The target is a dinitrogenase iron-molybdenum cofactor biosynthesis domain-containing protein from Archaeoglobales.

Target sequence, possibly a single domain: MRIAATTLKGGIDDIVTPQFGRTATFTIVDYDGGVKNVEVVENRAASQSSGAGIAAAQMLVDKKVEVLLTGHVGPKAMNVLRAAGIRAFVAEGLRVRDAVEKLLKGELEEITAPSSGMGKGMGRGMGGGRGRGMGGGMGGGRWR

Starting nanobody, numbered sequentially along the chain: EVQLVESGGGLVQAGGSLRLSCVASGIIIENYILAWYRQPPGNERDWVATILGGHPFYADSVKGRFTVSRDNAKNTLYLQMNSLEPEDTATYYCWDERNRIWGQGTLVTVSS

Co-folded model of the target and the binder:
Amino acid sequence: MRIAATTLKGGIDDIVTPQFGRTATFTIVDYDGGVKNVEVVENRAASQSSGAGIAAAQMLVDKKVEVLLTGHVGPKAMNVLRAAGIRAFVAEGLRVRDAVEKLLKGELEEITAPSSGMGKGMGRGMGGGRGRGMGGGMGGGRWR
Amino acid sequence: EVQLVESGGGLVQAGGSLRLSCVASGIIIENYILAWYRQPPGNERDWVATILGGHPFYADSVKGRFTVSRDNAKNTLYLQMNSLEPEDTATYYCWDERNRIWGQGTLVTVSS
Repeated sequence: MRIAATTLKGGIDDIVTPQFGRTATFTIVDYDGGVKNVEVVENRAASQSSGAGIAAAQMLVDKKVEVLLTGHVGPKAMNVLRAAGIRAFVAEGLRVRDAVEKLLKGELEEITAPSSGMGKGMGRGMGGGRGRGMGGGMGGGRWR
Repeated sequence: EVQLVESGGGLVQAGGSLRLSCVASGIIIENYILAWYRQPPGNERDWVATILGGHPFYADSVKGRFTVSRDNAKNTLYLQMNSLEPEDTATYYCWDERNRIWGQGTLVTVSS
């Protein structure tokens, strides 16, 4: 499975950054019973005046990414990802290594609706299937 | 309403095999992340295996012995458990990541 994480410097031990379209790099992990390869790719779309999210999403499509680990995805980028069958998950603030482990355990919240990243953790509600939460609990039957 | 119903648990001797089933309703499992967890007596739930995007993933403790699969026509997730050991004794649960729902569980007891 080919997994992309939004990162700053990149690498399996770097931190997943909150913004998709303007992230500095993508860390691309090939996972098959373990980490088989780690590739760091510069996000050339980050400097665009507009359409950075769409261009970044298209790059992931071209790289044959199946899963995206990030914080927030804008509406136009989300449309590209969804149309390509790329599933996105909330993993900001986690090391890429730890985010991949949580992904495989089904512990990360899937991003099913776009968000701007504004109001994270403060004064901003999420309804229905648009909720964002880091470390949504396994064990003990917690529902959120 | 989303429901997950596990079955196929029972008593088996060490070295034996069992196949667990998780029948889903209210979702189309092909589009979801489904996982198997287990809770040994007196312990927390531990991750066992996941299907994500048609790819199977396993905890190190079960790799090579257990196989997770799905039958989309039956809307059913399976766990084939081979070479069972007493340490595999647990209640096995199906987990739906998106809806954050557990099944009721099925008990597996492996005797020496």

Every structure and binding effect described here was computed, and none was measured.

## R98Q

Arg98, in the binder's CDR3, formed a salt bridge with the target's Glu110 while lying near the like charge of its Arg87. R98Q ranked far lower than the starting design, which remained the working design. The variant had no reliable docked structure. Neutral glutamine removes both the attraction and the repulsion, so the salt bridge was probably worth more than the nearby positive charge cost.

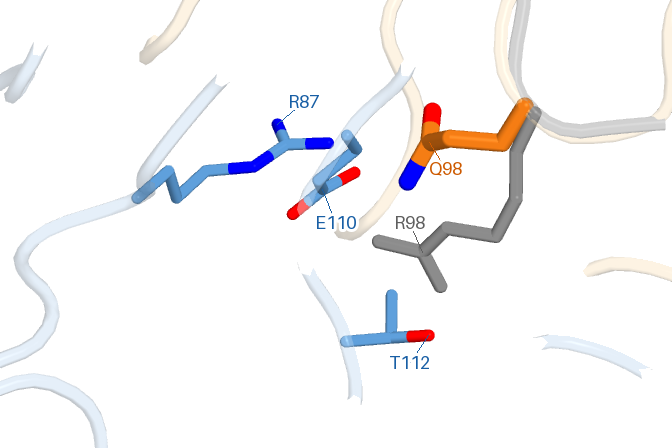
R98Q overlaid on the earlier pose, with the old side chain gray, the new one orange and target residues Arg87, Glu110 and Thr112 blue. These views use one predicted model apiece and draw its polar contacts as dashes; the description keeps to bonds found in a majority of the models.

## T50A

In CDR2, Thr50 rested against the target's Leu104, near the end of a helix, and hydrogen-bonded to its backbone. The T50A variant fell far below the working design, and its position on the target became uncertain. Alanine has no hydroxyl and fills less space, so it likely gave up both the bond and the close fit.

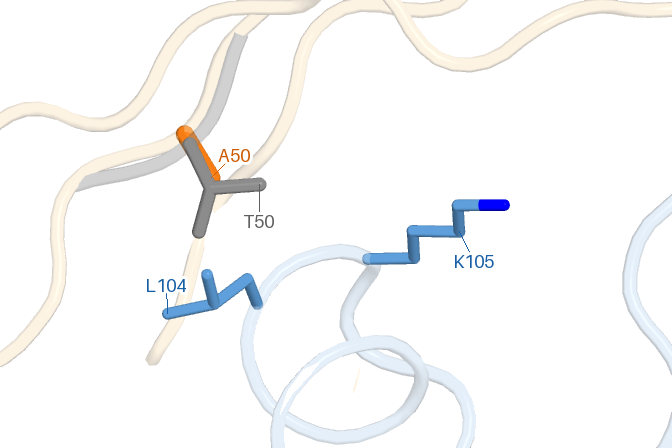
T50A overlaid on the earlier pose, beside target Leu104 and Lys105.

## P56T

Pro56, also in CDR2, made no lasting contact with the target. P56T ranked higher and became the working design. Threonine made no lasting contact either, so the interface does not explain the gain. Replacing the rigid proline may have helped the loop position its neighbors His55 and Phe57, which did touch the target.

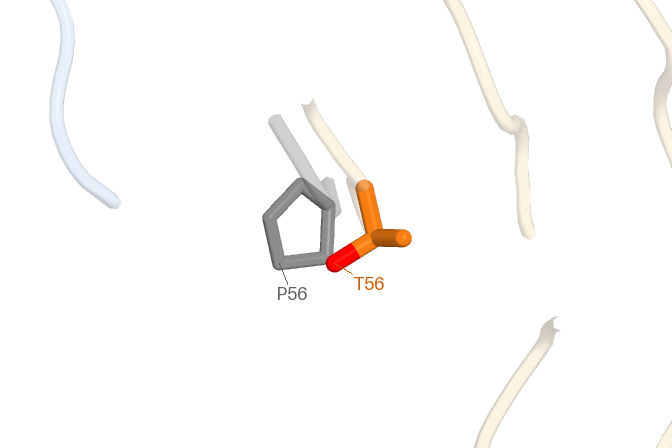
P56T, with no target residue near enough to be drawn.

## T50H

This substitution put histidine in place of the binder's Thr50, which lay against target Leu104 and bonded to its backbone. It ranked far lower, and no dependable pose emerged. Histidine can form hydrogen bonds, but its ring is bulkier and holds the polar atoms farther out. Together with the alanine result, this suggests that the site needs a short polar group with threonine's reach.

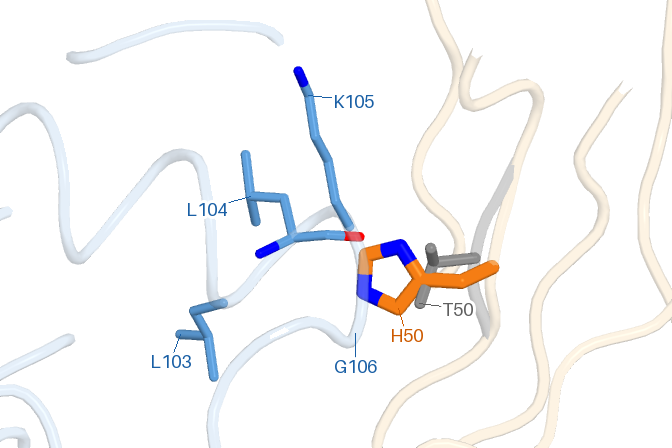
T50H overlaid on the earlier pose, with target Leu103, Leu104, Lys105 and Gly106.

## L52K

Leu52 of CDR2 made a hydrophobic contact with Leu103 in the target's helix. With L52K the design ranked far lower and could not be placed on the target with confidence. Lysine probably suits this patch poorly because its charge is costly to bury among nonpolar side chains, and the target's Arg87 lies nearby.

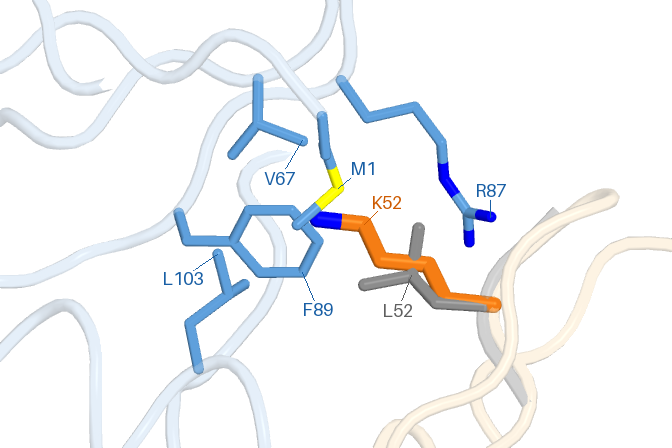
L52K overlaid on the earlier pose, among target Met1, Val67, Arg87, Phe89 and Leu103.

## H55I

The binder's His55, in CDR2, leaned on the target's Met1 and hydrogen-bonded to its Glu66. H55I ranked far below the working design, with no trustworthy model of the complex. Isoleucine could in principle pack against methionine, but it offers a carboxylate nothing. Losing the polar partner for Glu66 is a likely cause.

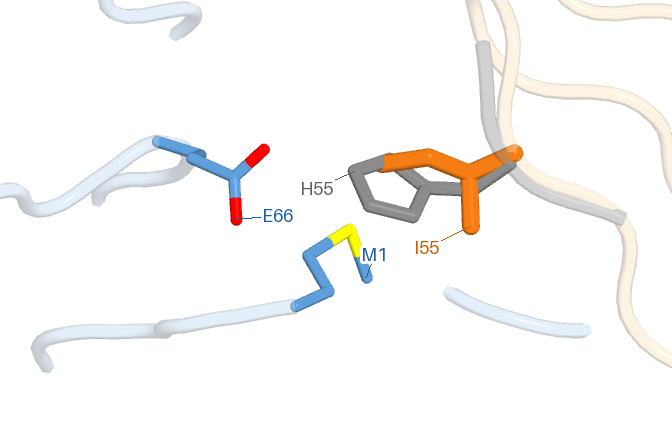
H55I overlaid on the earlier pose, next to target Met1 and Glu66.

## Y32H

Tyr32, in CDR1, only grazed the target's Arg87. Y32H ranked higher and was carried forward alongside P56T. Histidine had no persistent target contact, and the binder settled into a shifted pose. The contacts give no clear reason for the gain, though a smaller ring may have allowed a better seating.

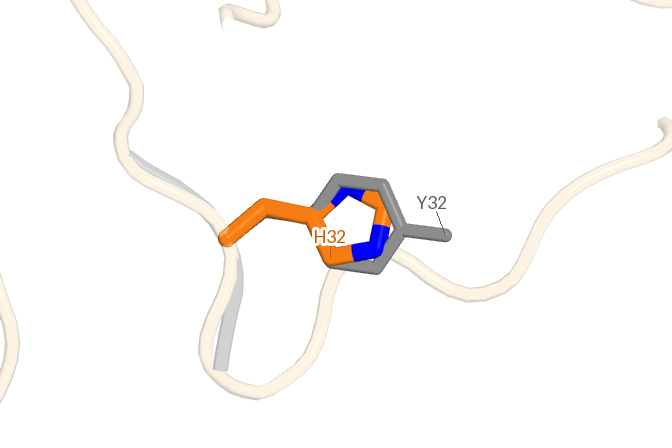
Y32H, with the old binder laid onto the new pose and no target residue close enough to be drawn.

## N31D

Asn31 of CDR1 formed a backbone hydrogen bond with Arg87, on a strand of the target. The ranking was about the same with N31D, so the working design kept asparagine. The pose shifted, but aspartate made the same bond and gained no salt bridge. A bond made through the backbone may depend little on which of these similar side chains is present.

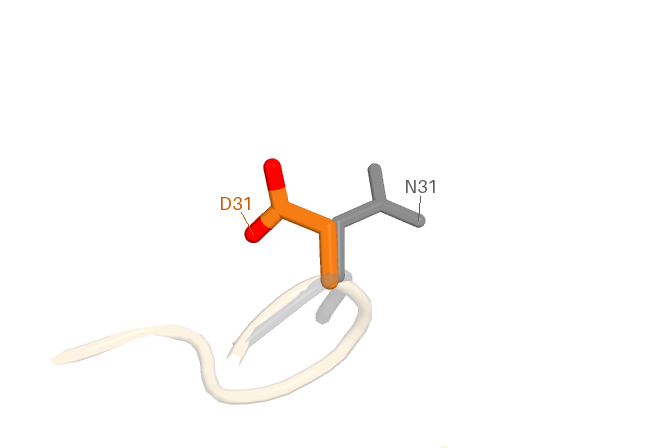
N31D, shown without target residues because none is close enough.

## W95H

Trp95, in CDR3, hydrogen-bonded to the backbone of the target's Gly106, just past the helix, and lay against Gly135 in its glycine-rich tail. W95H ranked far lower and left the binding pose in doubt. Histidine also carries a ring NH, but it probably cannot reproduce the reach and broad packing surface of tryptophan.

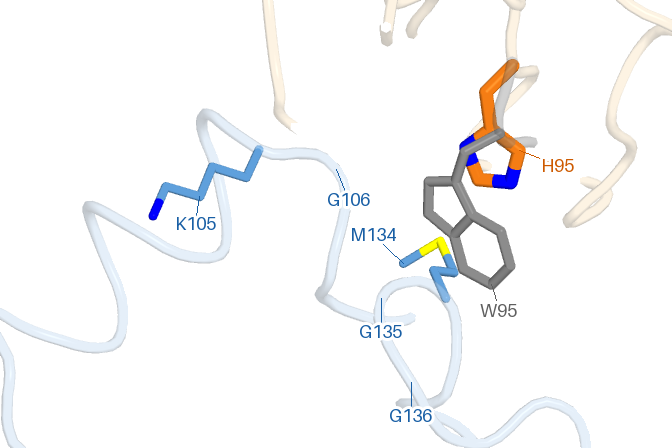
W95H with target Lys105, Gly106, Met134, Gly135 and Gly136.

## I33V

Ile33 of CDR1 packed against Phe89, on a target strand. I33V ranked higher, and it joined P56T and Y32H in the working design. Valine kept the Phe89 contact while the pose shifted, bringing binder Leu52 onto Phe89 as well and binder Glu97 against target Glu109. Trimming one carbon while retaining a branched hydrophobic side chain seems to have let neighboring residues fit more closely.

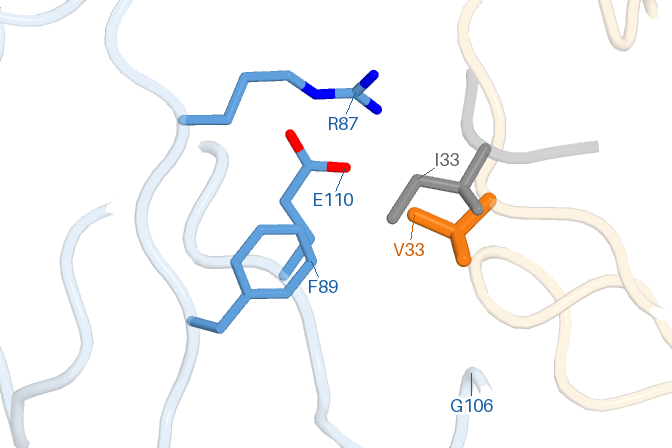
I33V with target Arg87, Phe89, Gly106 and Glu110.

## A35E

Ala35, at the end of CDR1, made only slight contact with the target's Lys105. The A35E variant ranked far lower, and no convincing pose was found for it. Although glutamate can pair with lysine, there was probably too little room here for a longer, charged side chain. A residue with little contact may still matter by being small.

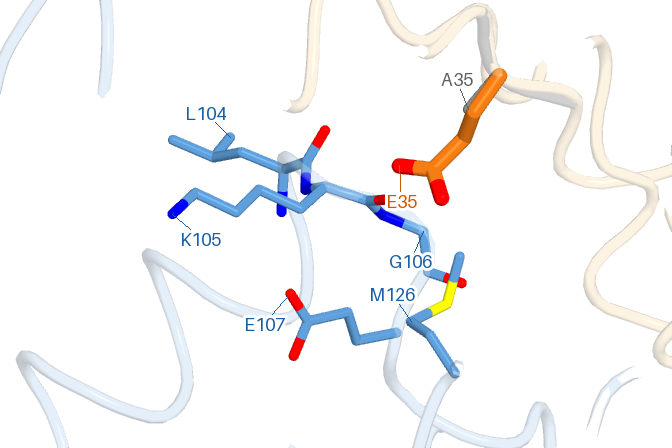
A35E overlaid on the earlier pose, near target Leu104, Lys105, Gly106, Glu107 and Met126.

## I101Y

Ile101, in CDR3, brushed Arg130 in the target's tail. I101Y left the ranking essentially unchanged and was not kept. Tyrosine hydrogen-bonded to the backbone of Arg130 and packed against both Arg130 and Gly131. Such a glycine-rich stretch is likely to be mobile, which may explain why the added contacts brought no predicted gain in binding.

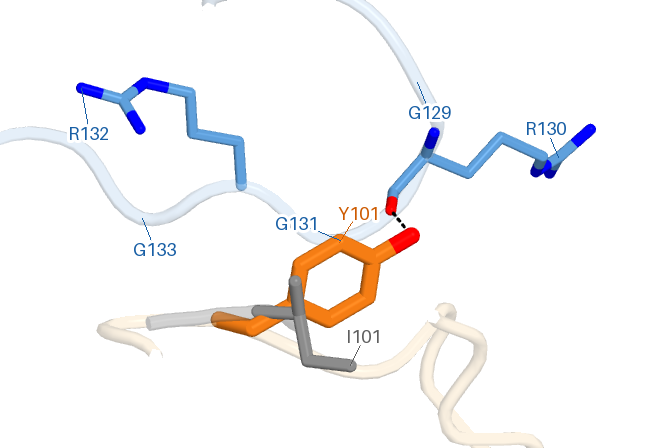
I101Y beside target Gly129, Arg130, Gly131, Arg132 and Gly133.

## G53Y

Gly53 of CDR2 lay just within reach of the target's Arg87. G53Y ranked lower, so glycine stayed. Tyrosine both packed against Arg87 and hydrogen-bonded to it, so the new contacts do not account for the decline. Glycine permits backbone angles that strain other residues, and the loop may have needed that freedom.

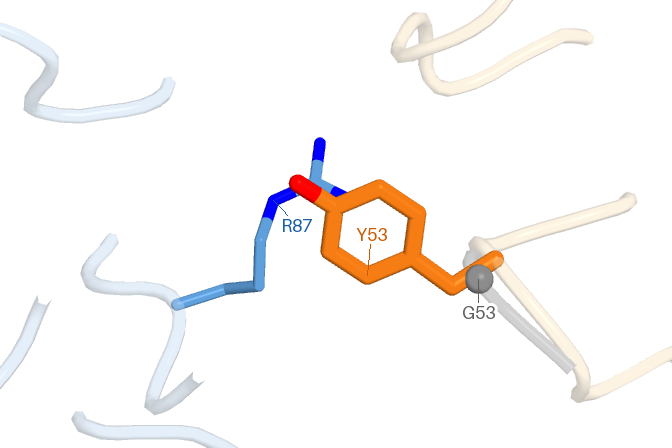
G53Y next to target Arg87.

## I101M

Here methionine replaced the binder's Ile101, with its light touch on target Arg130. The variant ranked about level with the working design, which retained isoleucine. The pose shifted, and methionine held no consistent contact. Since neither gaining contacts with tyrosine nor losing them with methionine mattered much, this position appears to contribute little.

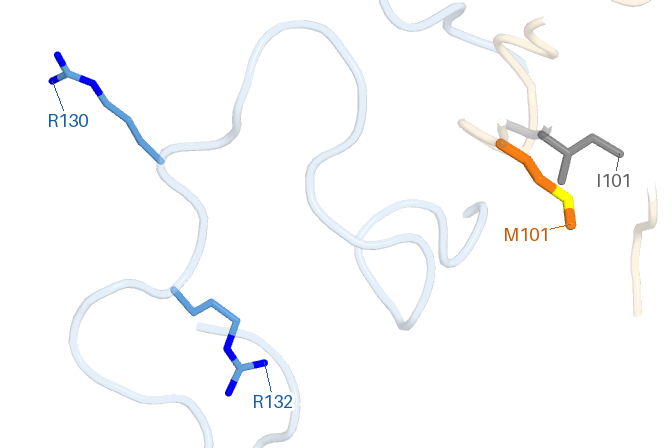
I101M with target Arg130 and Arg132.

## W95N

In the working design, the binder's Trp95 still bonded to the backbone of target Gly106, and it now packed against Met126. W95N ranked far lower. Asparagine scarcely reached Gly106, and the pose shifted. Binder Tyr37 gained a hydrogen bond to target Glu107, but binder Lys63 lost its bond to the backbone of target Gly33, and binder Glu97 lost both its packing on Glu109 and its bond to the Glu110 backbone. As with histidine, a smaller polar residue seemed unable to replace tryptophan, which may help hold the wider interface in register.

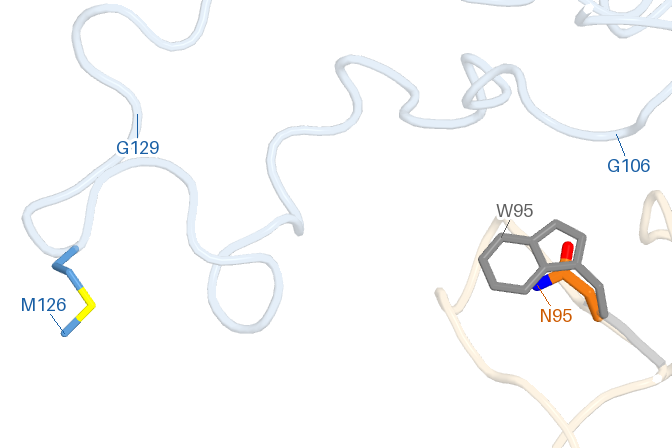
W95N with target Gly106, Met126 and Gly129.

## E97H

Glu97 of CDR3 lay along the target's Leu108 and Glu109 and hydrogen-bonded to the backbone of Glu110, despite the like charge of that residue. E97H dropped far below the working design. In a shifted pose, histidine packed against target Phe89 and the loop from Gly106 to Glu109, bonding to the backbone at Gly106 and Leu108. However, the Glu110 bond was gone, and binder Leu52 no longer touched Phe89. Those losses may have outweighed the new contacts and the relief of charge repulsion.

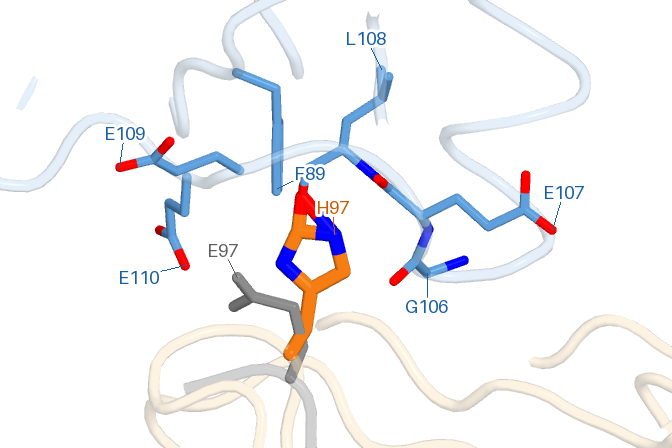
E97H with target Phe89, Gly106, Glu107, Leu108, Glu109 and Glu110.

## I27V

Ile27, in CDR1, had no regular contact with the target. I27V made little difference to the ranking and was not adopted. Valine also stayed clear of the target, so this conservative substitution probably had little means of influencing the interface.

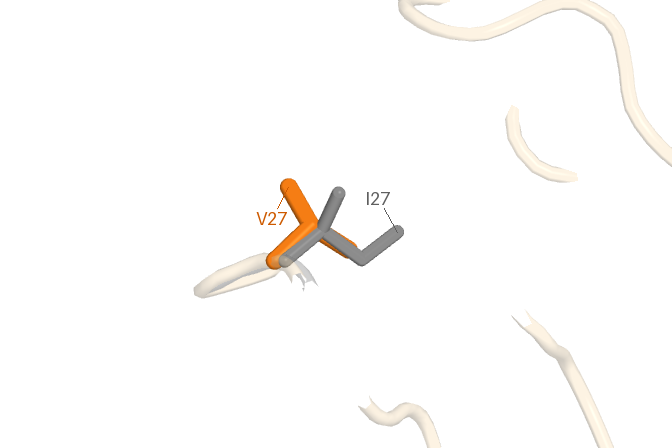
I27V, with the old binder laid onto the new pose and no target residue within drawing range.

## N99H

Asn99 sat in CDR3 without a stable target contact. N99H ranked about the same, leaving the working design as it was. Histidine found no stable partner either, which suggests that this position is more tolerant than the binder's neighboring Glu97 and Arg98.

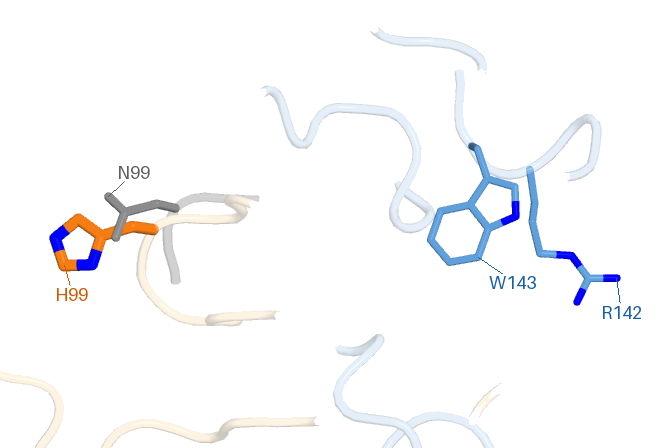
N99H near target Arg142 and Trp143.

## The final design

The best design was Y32H+I33V+P56T. It ranked far higher than the starting nanobody, and its interface was predicted with confidence.

Final sequence: EVQLVESGGGLVQAGGSLRLSCVASGIIIENHVLAWYRQPPGNERDWVATILGGHTFYADSVKGRFTVSRDNAKNTLYLQMNSLEPEDTATYYCWDERNRIWGQGTLVTVSS

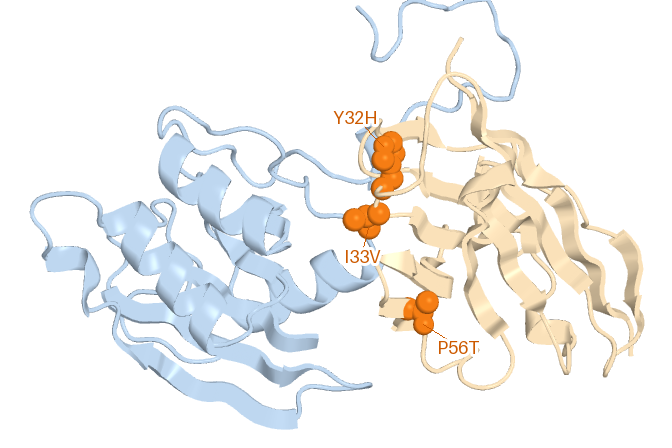
The whole final complex, with the target pale blue, the binder pale orange and the side chains that differ from the start as orange spheres.

## What this target wants from a binder

The predictions favor a binder that grips the end of the target's helix, from Leu103 to Lys105, and the loop that follows it. They call for threonine at binder position 50, bonding to the Leu104 backbone, and tryptophan at 95, bonding to the Gly106 backbone. Binder Glu97 and Arg98 engage target Glu110 through a backbone bond and a salt bridge, and both are best kept despite nearby like charges.

Beside the helix, the favored side chains are hydrophobic at binder position 52, against target Leu103 and Phe89, and compact and branched at 33, where valine outranked isoleucine. Position 55 appears to need a hydrogen-bonding partner for target Glu66, such as histidine. The modelled interface also includes binder Tyr37, Trp47 and Phe57 around the helix end and Lys63 at target Gly33, although none of these was varied.

The predictions argue against charge at binder position 52, a long acidic residue at 35, a bulky ring at 50 or 53, and smaller residues at 50 or 95. Extra contacts from position 101 to the target's tail offered no benefit. The computed gains came from subtler substitutions, His32, Val33 and Thr56, which left the main anchors in place and probably improved how they sat on the target.